Student: The target is a putative plasmid maintenance protein from Escherichia, possibly just one domain of it.

Its sequence is: MSACASLPEQWKLLPQRQADWLTGKAALTPEMAIKLSVVIGSSPQMWLNLQNAWSLAEQKKTVDVSRLRRLVTQ

The starting minibinder, of 82 residues, is: DVDKARKEQRKFLSKIIDVFLGEEELSDDDLTKAIKSLIKSGENLIKQLSKVAKEEGSKDLKNTADNVKEIRKNLKKILKNR

A model of the two together, with the target as the first chain:
Amino acid sequence: MSACASLPEQWKLLPQRQADWLTGKAALTPEMAIKLSVVIGSSPQMWLNLQNAWSLAEQKKTVDVSRLRRLVTQ
Amino acid sequence: DVDKARKEQRKFLSKIIDVFLGEEELSDDDLTKAIKSLIKSGENLIKQLSKVAKEEGSKDLKNTADNVKEIRKNLKKILKNR
């Protein structure tokens, strides 16, 4: 089975890669953050912060907190 | 707007993952083209994030813009070493 022969030009030609979105390739894991920090630089925490900032912004659009009670005193 | 800036941030990270962590090996020429494209995209993203961060008074967006600046700086270093 030679799966790698069918992808090189295809993935370079997809500027908004819906497959990456659907497969979770854009979802950064701690493993990926460590790898990026070695390859490009910066820290794994910086890379994770980029993913977390996106994830929080997306979740705030849909998460319903109206029924939650604050238990921490002000 | 914040939503547009965050969408562009997502695309930027997604492309970095594809280029550097993708399952397919890029030729040297394709890697160079991809890095140059990422540097240009990063510049535009920095401007967009910084503008929205200032308009919203958002430290979080400012920090994101600073992170993209660092990434872009490192990408330029990679090009110089090739």
């Amino acid at each position: 089975m030679s799966a790698c022969a069918s992808l090189p030009e295809q993935w370079k030609l997809l500027p908004q890669r819906q497959a990456d979105w659907l497969t979770g390739k854009a979802a950064l894991t701690p493993e990926m953050a460590i790898k990026l920090s070695v390859v490009i630089g910066s820290s794994p925490q910086m890379w994770l912060n980029l993913q977390n900032a996106w994830s929080l912004a997306e979740q705030k659009k849909t998460v319903d907190v109206s029924r939650l009670r604050r238990l921490v005193t002000q | 707007d914040v939503d547009k800036a965050r969408k562009e941030q997502r695309k930027f990270l997604s492309k970095i993952i594809d280029v550097f962590l993708g399952e397919e090996e890029l030729s040297d020429d394709d890697l160079t083209k991809a890095i140059k494209s990422l540097i240009k995209s990063g510049e535009n993203l920095i401007k967009q994030l910084s503008k929205v961060a200032k308009e919203e008074g958002s430290k979080d967006l400012k920090n994101t813009a600073d992170n993209v600046k660092e990434i872009r700086k490192n990408l330029k270093k990679i090009l110089k070493n090739r």

What site does it occupy?

Tutor: A mostly helical surface, where the target's Trp21, Met32, Leu36, Ile40, Met46, Trp47 and Trp54 offer nonpolar contacts, alongside polar Ser42 and charged Arg17 and Lys61. The binder meets it mainly with its first and third helices. All structures and outcomes here are computed predictions, untested by experiment. Each mutant is built on and compared with the best design so far, called the reference.

Student: What happens with glycine in place of the binder's Leu21, tyrosine in place of Asn67 and lysine in place of Glu70?

Tutor: Predicted binding is reduced, so the starting design remains the reference. In the first helix, Leu21 rests against the target's Met32, Lys35 and Leu36, while glycine only grazes Met32. In the third, Tyr67 adds contacts with target Asn49 and Leu50, but Lys70 loses the hydrogen bond to target Ser42. The binder also shifts, breaking its salt bridge to target Arg17. The losses probably outweigh the gains, though no single substitution can be blamed.

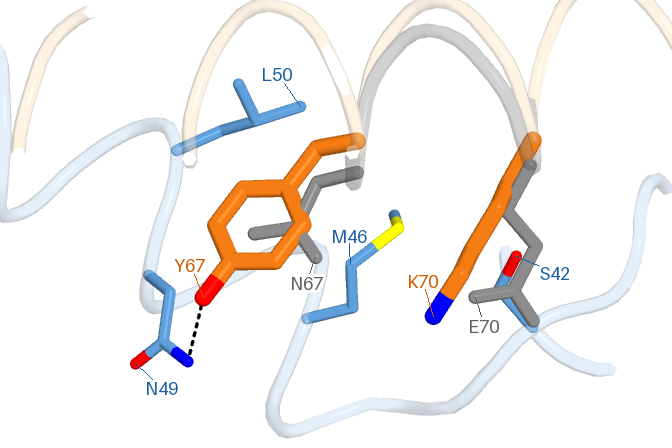
Tyrosine in place of Asn67 and lysine in place of Glu70, with old side chains gray, new ones orange, and target Ser42, Met46, Asn49 and Leu50 blue. Dashes in these pictures mark polar contacts in a single prediction; the text goes by what most predictions agree on, which may be fewer bonds.

Student: What about valine in place of Leu26 and aspartate in place of Ile71?

Tutor: The modelled interface deteriorates sharply, and both are discarded. Leu26, in a loop, contacts target Trp11, and Ile71, in the third helix, lies against target Met46 and Trp47. The mutant cannot be placed reliably, so its contacts are unknown. Burying a charge against nonpolar side chains is a plausible cause, although the loop substitution may contribute.

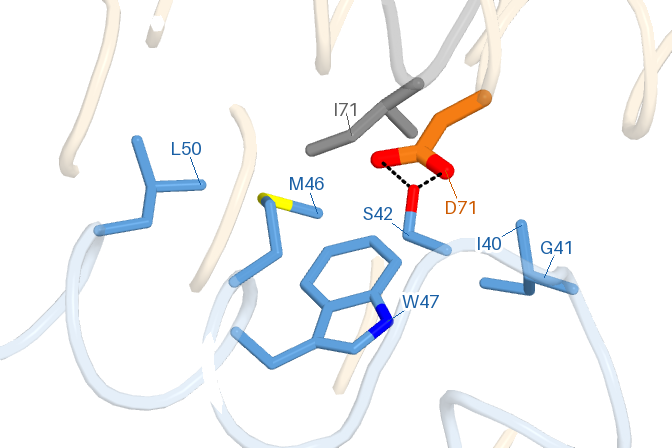
Aspartate in place of Ile71, with target Ile40, Met46 and Trp47.

Student: And glutamine in place of Arg10?

Tutor: Predicted affinity rises, and this mutant becomes the reference. The first-helix arginine lies against the target's Trp21 and Trp54. Glutamine keeps both, adds target Leu22, and hydrogen-bonds to the target's Gln51 and Trp21 backbone. A shorter, neutral amide that can both donate and accept hydrogen bonds seems to suit this partly aromatic spot.

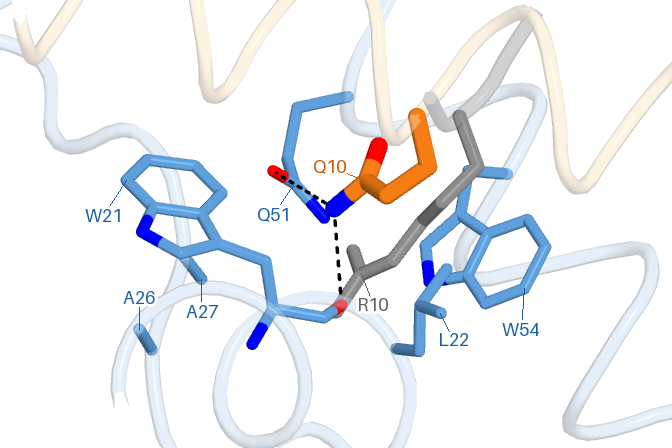
Glutamine in place of Arg10, with target Trp21, Leu22, Gln51 and Trp54.

Student: How do asparagine in place of Leu13 and threonine in place of Lys33 fare?

Tutor: They score far below the reference and are dropped. Leu13, in the first helix, nestles against the target's Leu28, Trp47 and Gln51. Asparagine retains only Leu28, and the binder shifts, losing its salt bridge to target Lys61. Position 33, in the second helix, has no persistent contact either way. That points to lost hydrophobic packing at 13, without proving it.

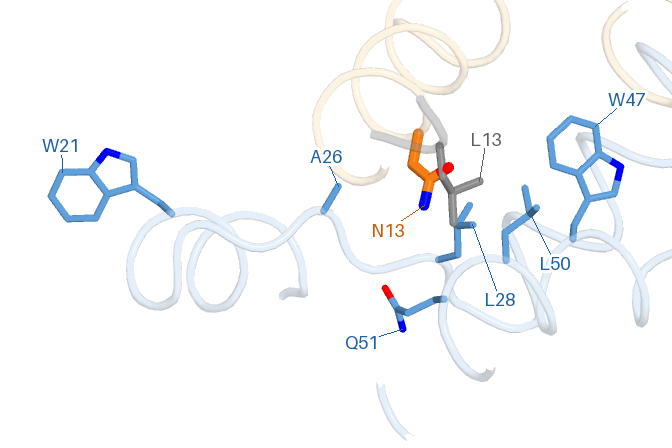
Asparagine in place of Leu13, with target Leu28, Trp47 and Gln51.

Student: What of methionine in place of both Asp30 and Lys33, with glutamine in place of Asn74?

Tutor: Predicted binding is unchanged, and the reference stands. The second-helix methionines reach the target's Gln10 and Cys4, respectively. In the third helix, Gln74 keeps target Ile40 and adds Gly41, but gives up the hydrogen bond to Ser42. Extra contacts need not bring a predicted benefit.

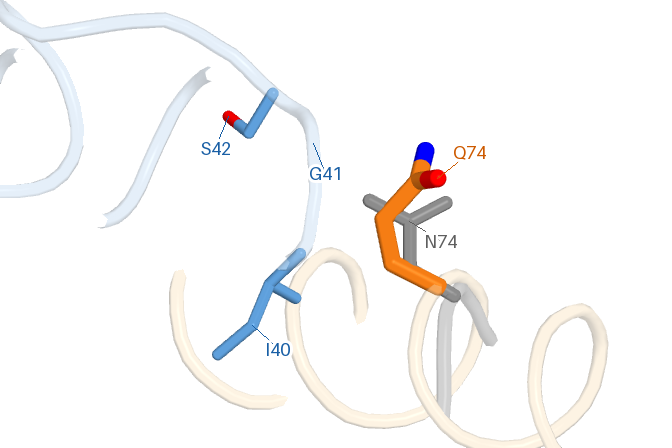
Glutamine in place of Asn74, with target Ile40, Gly41 and Ser42.

Student: And leucine in place of Lys11, with methionine in place of Lys15?

Tutor: The pair is computed to be favorable, and both enter the reference. In the first helix, Leu11 contacts the target's Gln18 and Leu22 just as lysine does, while Met15 loses lysine's contact with target Trp11. Leucine may be a better nonpolar partner for Leu22, but the contacts do not clearly explain the gain.

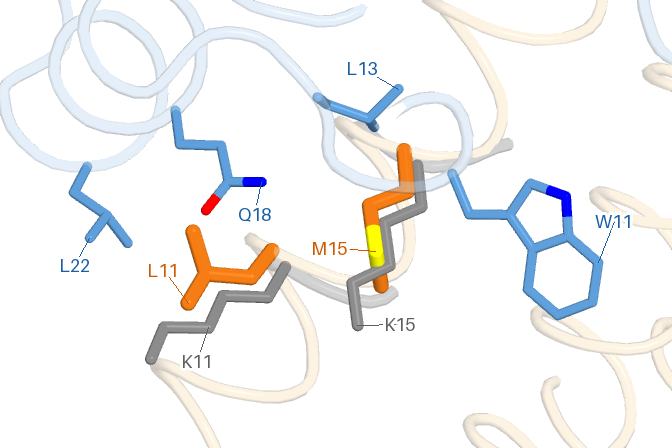
Leucine in place of Lys11 and methionine in place of Lys15, with target Trp11, Gln18 and Leu22.

Student: What does isoleucine in place of Leu21 do?

Tutor: It scores level with the reference, so leucine stays. Isoleucine keeps the target's Lys35 and Leu36 but loses Met32, suggesting that this position tolerates some variation in hydrophobic shape.

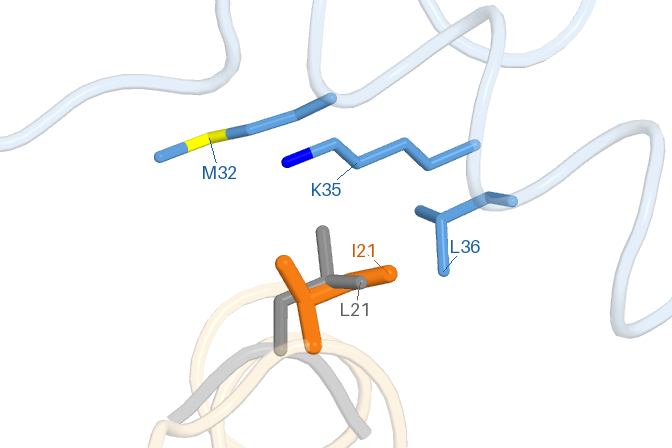
Isoleucine in place of Leu21, with target Met32, Lys35 and Leu36.

Student: And asparagine in place of Met15?

Tutor: Predicted affinity holds steady, and methionine is retained. Asparagine reaches target Leu7, whereas methionine has no lasting partner. The earlier gain therefore seems not to require methionine specifically.

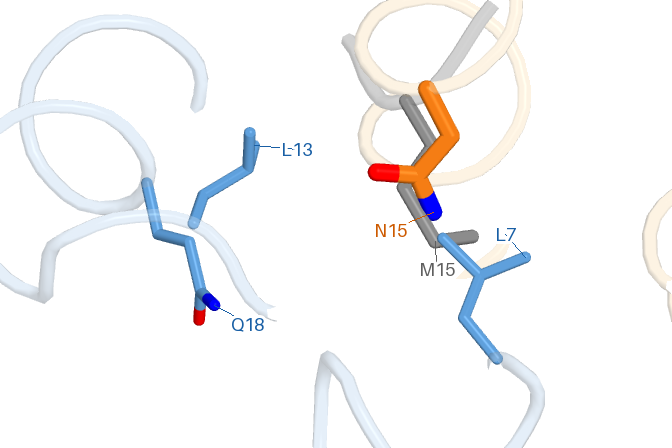
Asparagine in place of Met15, with target Leu7, Leu13 and Gln18.

Student: How about aspartate in place of Lys7 and methionine in place of Ser14?

Tutor: Together they are computed to be neutral, leaving the reference as it is. Both sit in the first helix. Ser14 contacts target Trp21, and methionine extends that to Arg17 and Gln18. Asp7 keeps lysine's contact with target Leu22 but puts a negative charge near target Glu58. The effects might cancel, or both might be small.

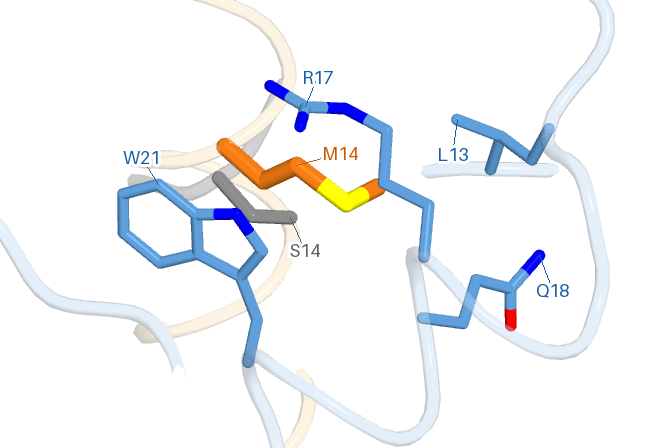
Methionine in place of Ser14, with target Arg17, Gln18 and Trp21.

Student: What follows from aspartate in place of Glu70?

Tutor: Predicted binding is about the same, and glutamate stays. The shorter side chain loses the hydrogen bond to target Ser42 and only brushes it, so that bond appears dispensable.

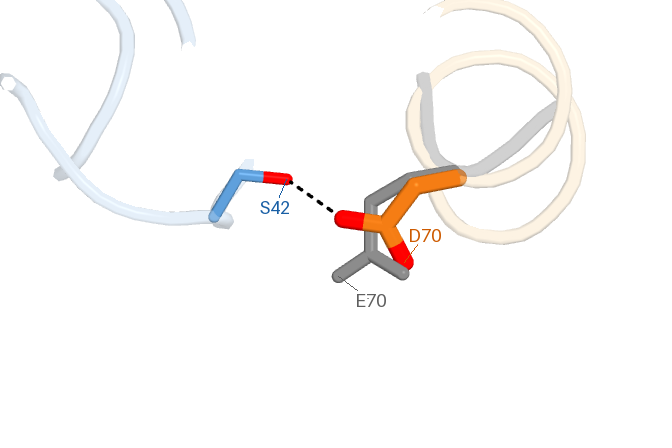
Aspartate in place of Glu70, with target Ser42.

Student: What about methionine in place of Ser14, valine in place of Ile17 and arginine in place of Lys40?

Tutor: The modelled interface improves, and all three pass into the reference. Met14 again reaches beyond target Trp21 to Arg17 and Gln18. One helical turn along, the smaller Val17 keeps target Trp21 and Met32 but releases Leu36. The binder's position 40, in the second helix, has no stable contact before or after. Methionine's wider coverage may help, perhaps with valine making room, but its earlier appearance brings no net gain, so the credit belongs to the combination.

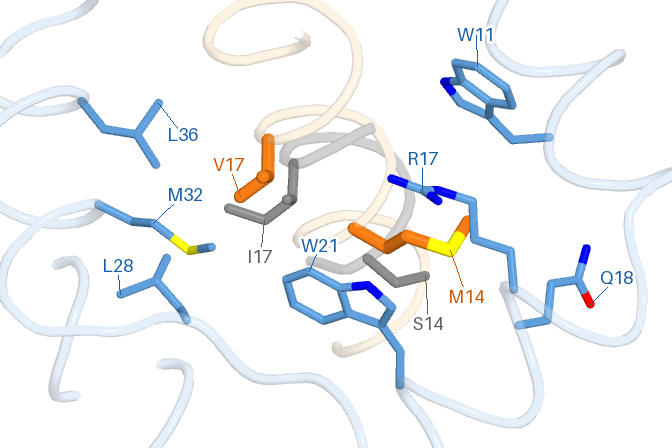
Valine in place of Ile17 and methionine in place of Ser14, with target Arg17, Gln18, Trp21, Met32 and Leu36.

Student: And serine in place of Val19, with methionine in place of Leu21?

Tutor: Predicted affinity hardly moves, and neither is kept. Position 19, in the first helix, only skims target Trp11 with either side chain. Methionine preserves leucine's contacts with target Met32, Lys35 and Leu36, again suggesting that several sizeable nonpolar residues fit there.

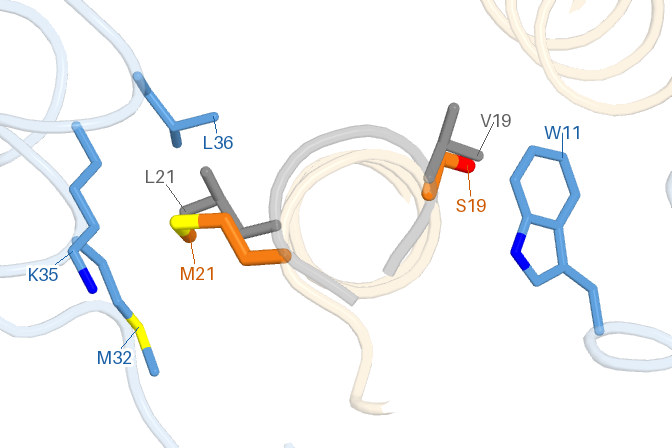
Methionine in place of Leu21 and serine in place of Val19, with target Trp11, Met32, Lys35 and Leu36.

Student: How do leucine in place of Arg6, lysine in place of Gly57 and alanine in place of Lys80 fare?

Tutor: This mutant scores on a par with the reference and is set aside. Arg6, in the first helix, lies against the target's Trp54 and Ala57, which leucine meets only lightly. The binder's positions 57, in a loop, and 80, in the third helix, have no regular target partner in either version. Arginine's packing seems not to be essential.

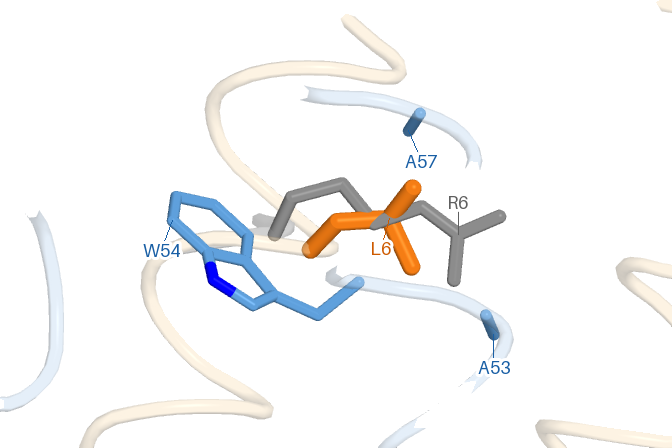
Leucine in place of Arg6, with target Ala53, Trp54 and Ala57.

Student: What of aspartate in place of Lys7 and serine in place of Thr64?

Tutor: Predicted binding is unchanged, as is the reference. Lys7 contacts target Leu22 and Trp54. Aspartate keeps Leu22 and hydrogen-bonds to Trp54, a gain possibly offset by repulsion from target Glu58. Position 64, in the third helix, remains at the fringe of target Leu50 and Ala53.

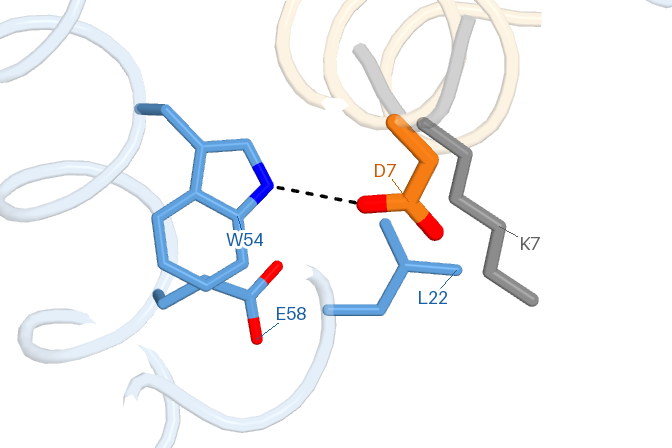
Aspartate in place of Lys7, with target Leu22, Trp54 and Glu58.

Student: And tyrosine in place of Ile16, tryptophan in place of Asp18 and isoleucine in place of Lys33?

Tutor: Predicted affinity falls, so none is carried forward. In the first helix, Tyr16 keeps target Trp47 but exchanges Leu36 for Ile40. Trp18 keeps target Trp11 and Arg17 and adds Leu14, but cannot form aspartate's salt bridge to Arg17. Position 33 has no steady partner before or after. The lost charge pairing or the added aromatic bulk could be responsible, and this mutant does not separate them.

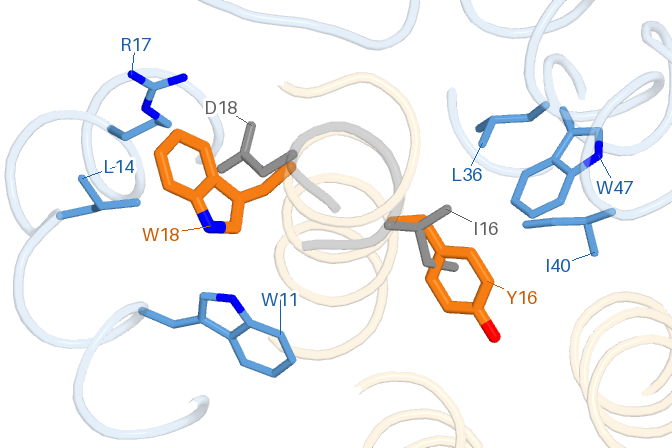
Tyrosine in place of Ile16 and tryptophan in place of Asp18, with target Trp11, Arg17, Leu36, Ile40 and Trp47.

Student: What does tyrosine in place of Asn74 do?

Tutor: It is computed to be neutral, so asparagine remains. Asparagine contacts target Ile40 and hydrogen-bonds to Ser42. Tyrosine spreads over the target's Ile40, Gly41 and Ser42 and bonds to the serine's backbone. As with glutamine, the position seems to accept a larger residue without benefiting.

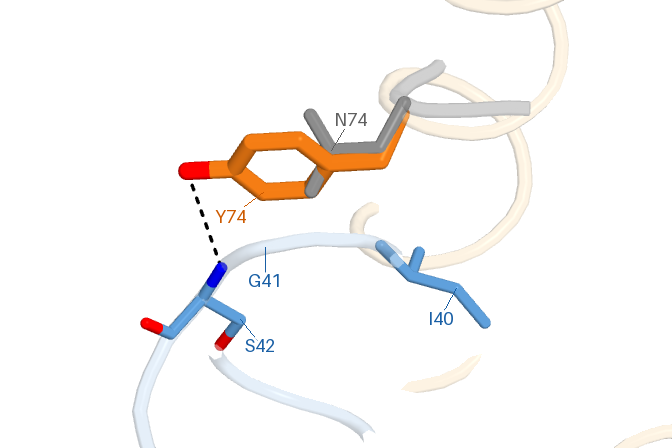
Tyrosine in place of Asn74, with target Ile40, Gly41 and Ser42.

Student: Which design is best overall?

Tutor: The one with glutamine in place of Arg10, leucine in place of Lys11, methionine in place of both Ser14 and Lys15, valine in place of Ile17 and arginine in place of Lys40. It scores far above the starting design, and its interface is predicted with confidence.

Its sequence is: DVDKARKEQQLFLMMIVDVFLGEEELSDDDLTKAIKSLIRSGENLIKQLSKVAKEEGSKDLKNTADNVKEIRKNLKKILKNR

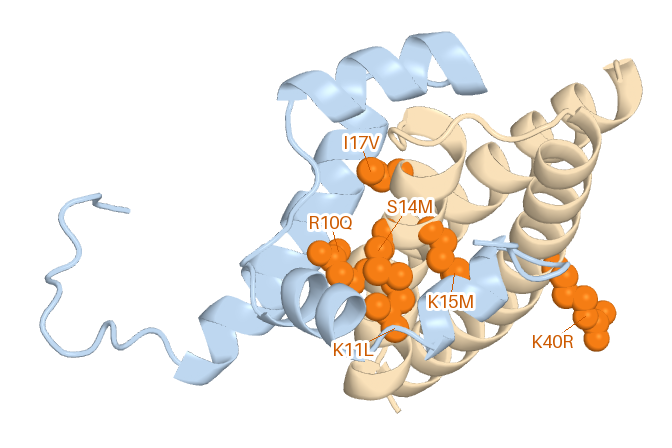
The whole final complex, with the target pale blue, the binder pale orange, and side chains that differ from the start as orange spheres.

Student: What does this target want from a binder?

Tutor: The predictions favor a hydrophobic face across two helices. The binder's Leu13, Ile16 and Ile71 gather around target Trp47, its Phe20, Leu75 and Ile78 cover target Ile40, and leucine, isoleucine or methionine at 21 meets target Lys35 and Leu36.

They also favor well-placed polar groups. Glutamine at 10, bonding to the target's Trp21 backbone and Gln51, is the only gain traced to a single substitution, and Asp18 supplies a charge partner for target Arg17. Nonpolar Leu11, Met14 and Val17, around target Trp21 and Leu22, are favored as parts of combinations. The binder's positions 6, 7, 15, 19, 70 and 74 appear more permissive.

The predictions argue against polar or charged residues at 13 and 71, glycine at 21, and large aromatics at 16 and 18, though each warning comes from a mutant with several substitutions.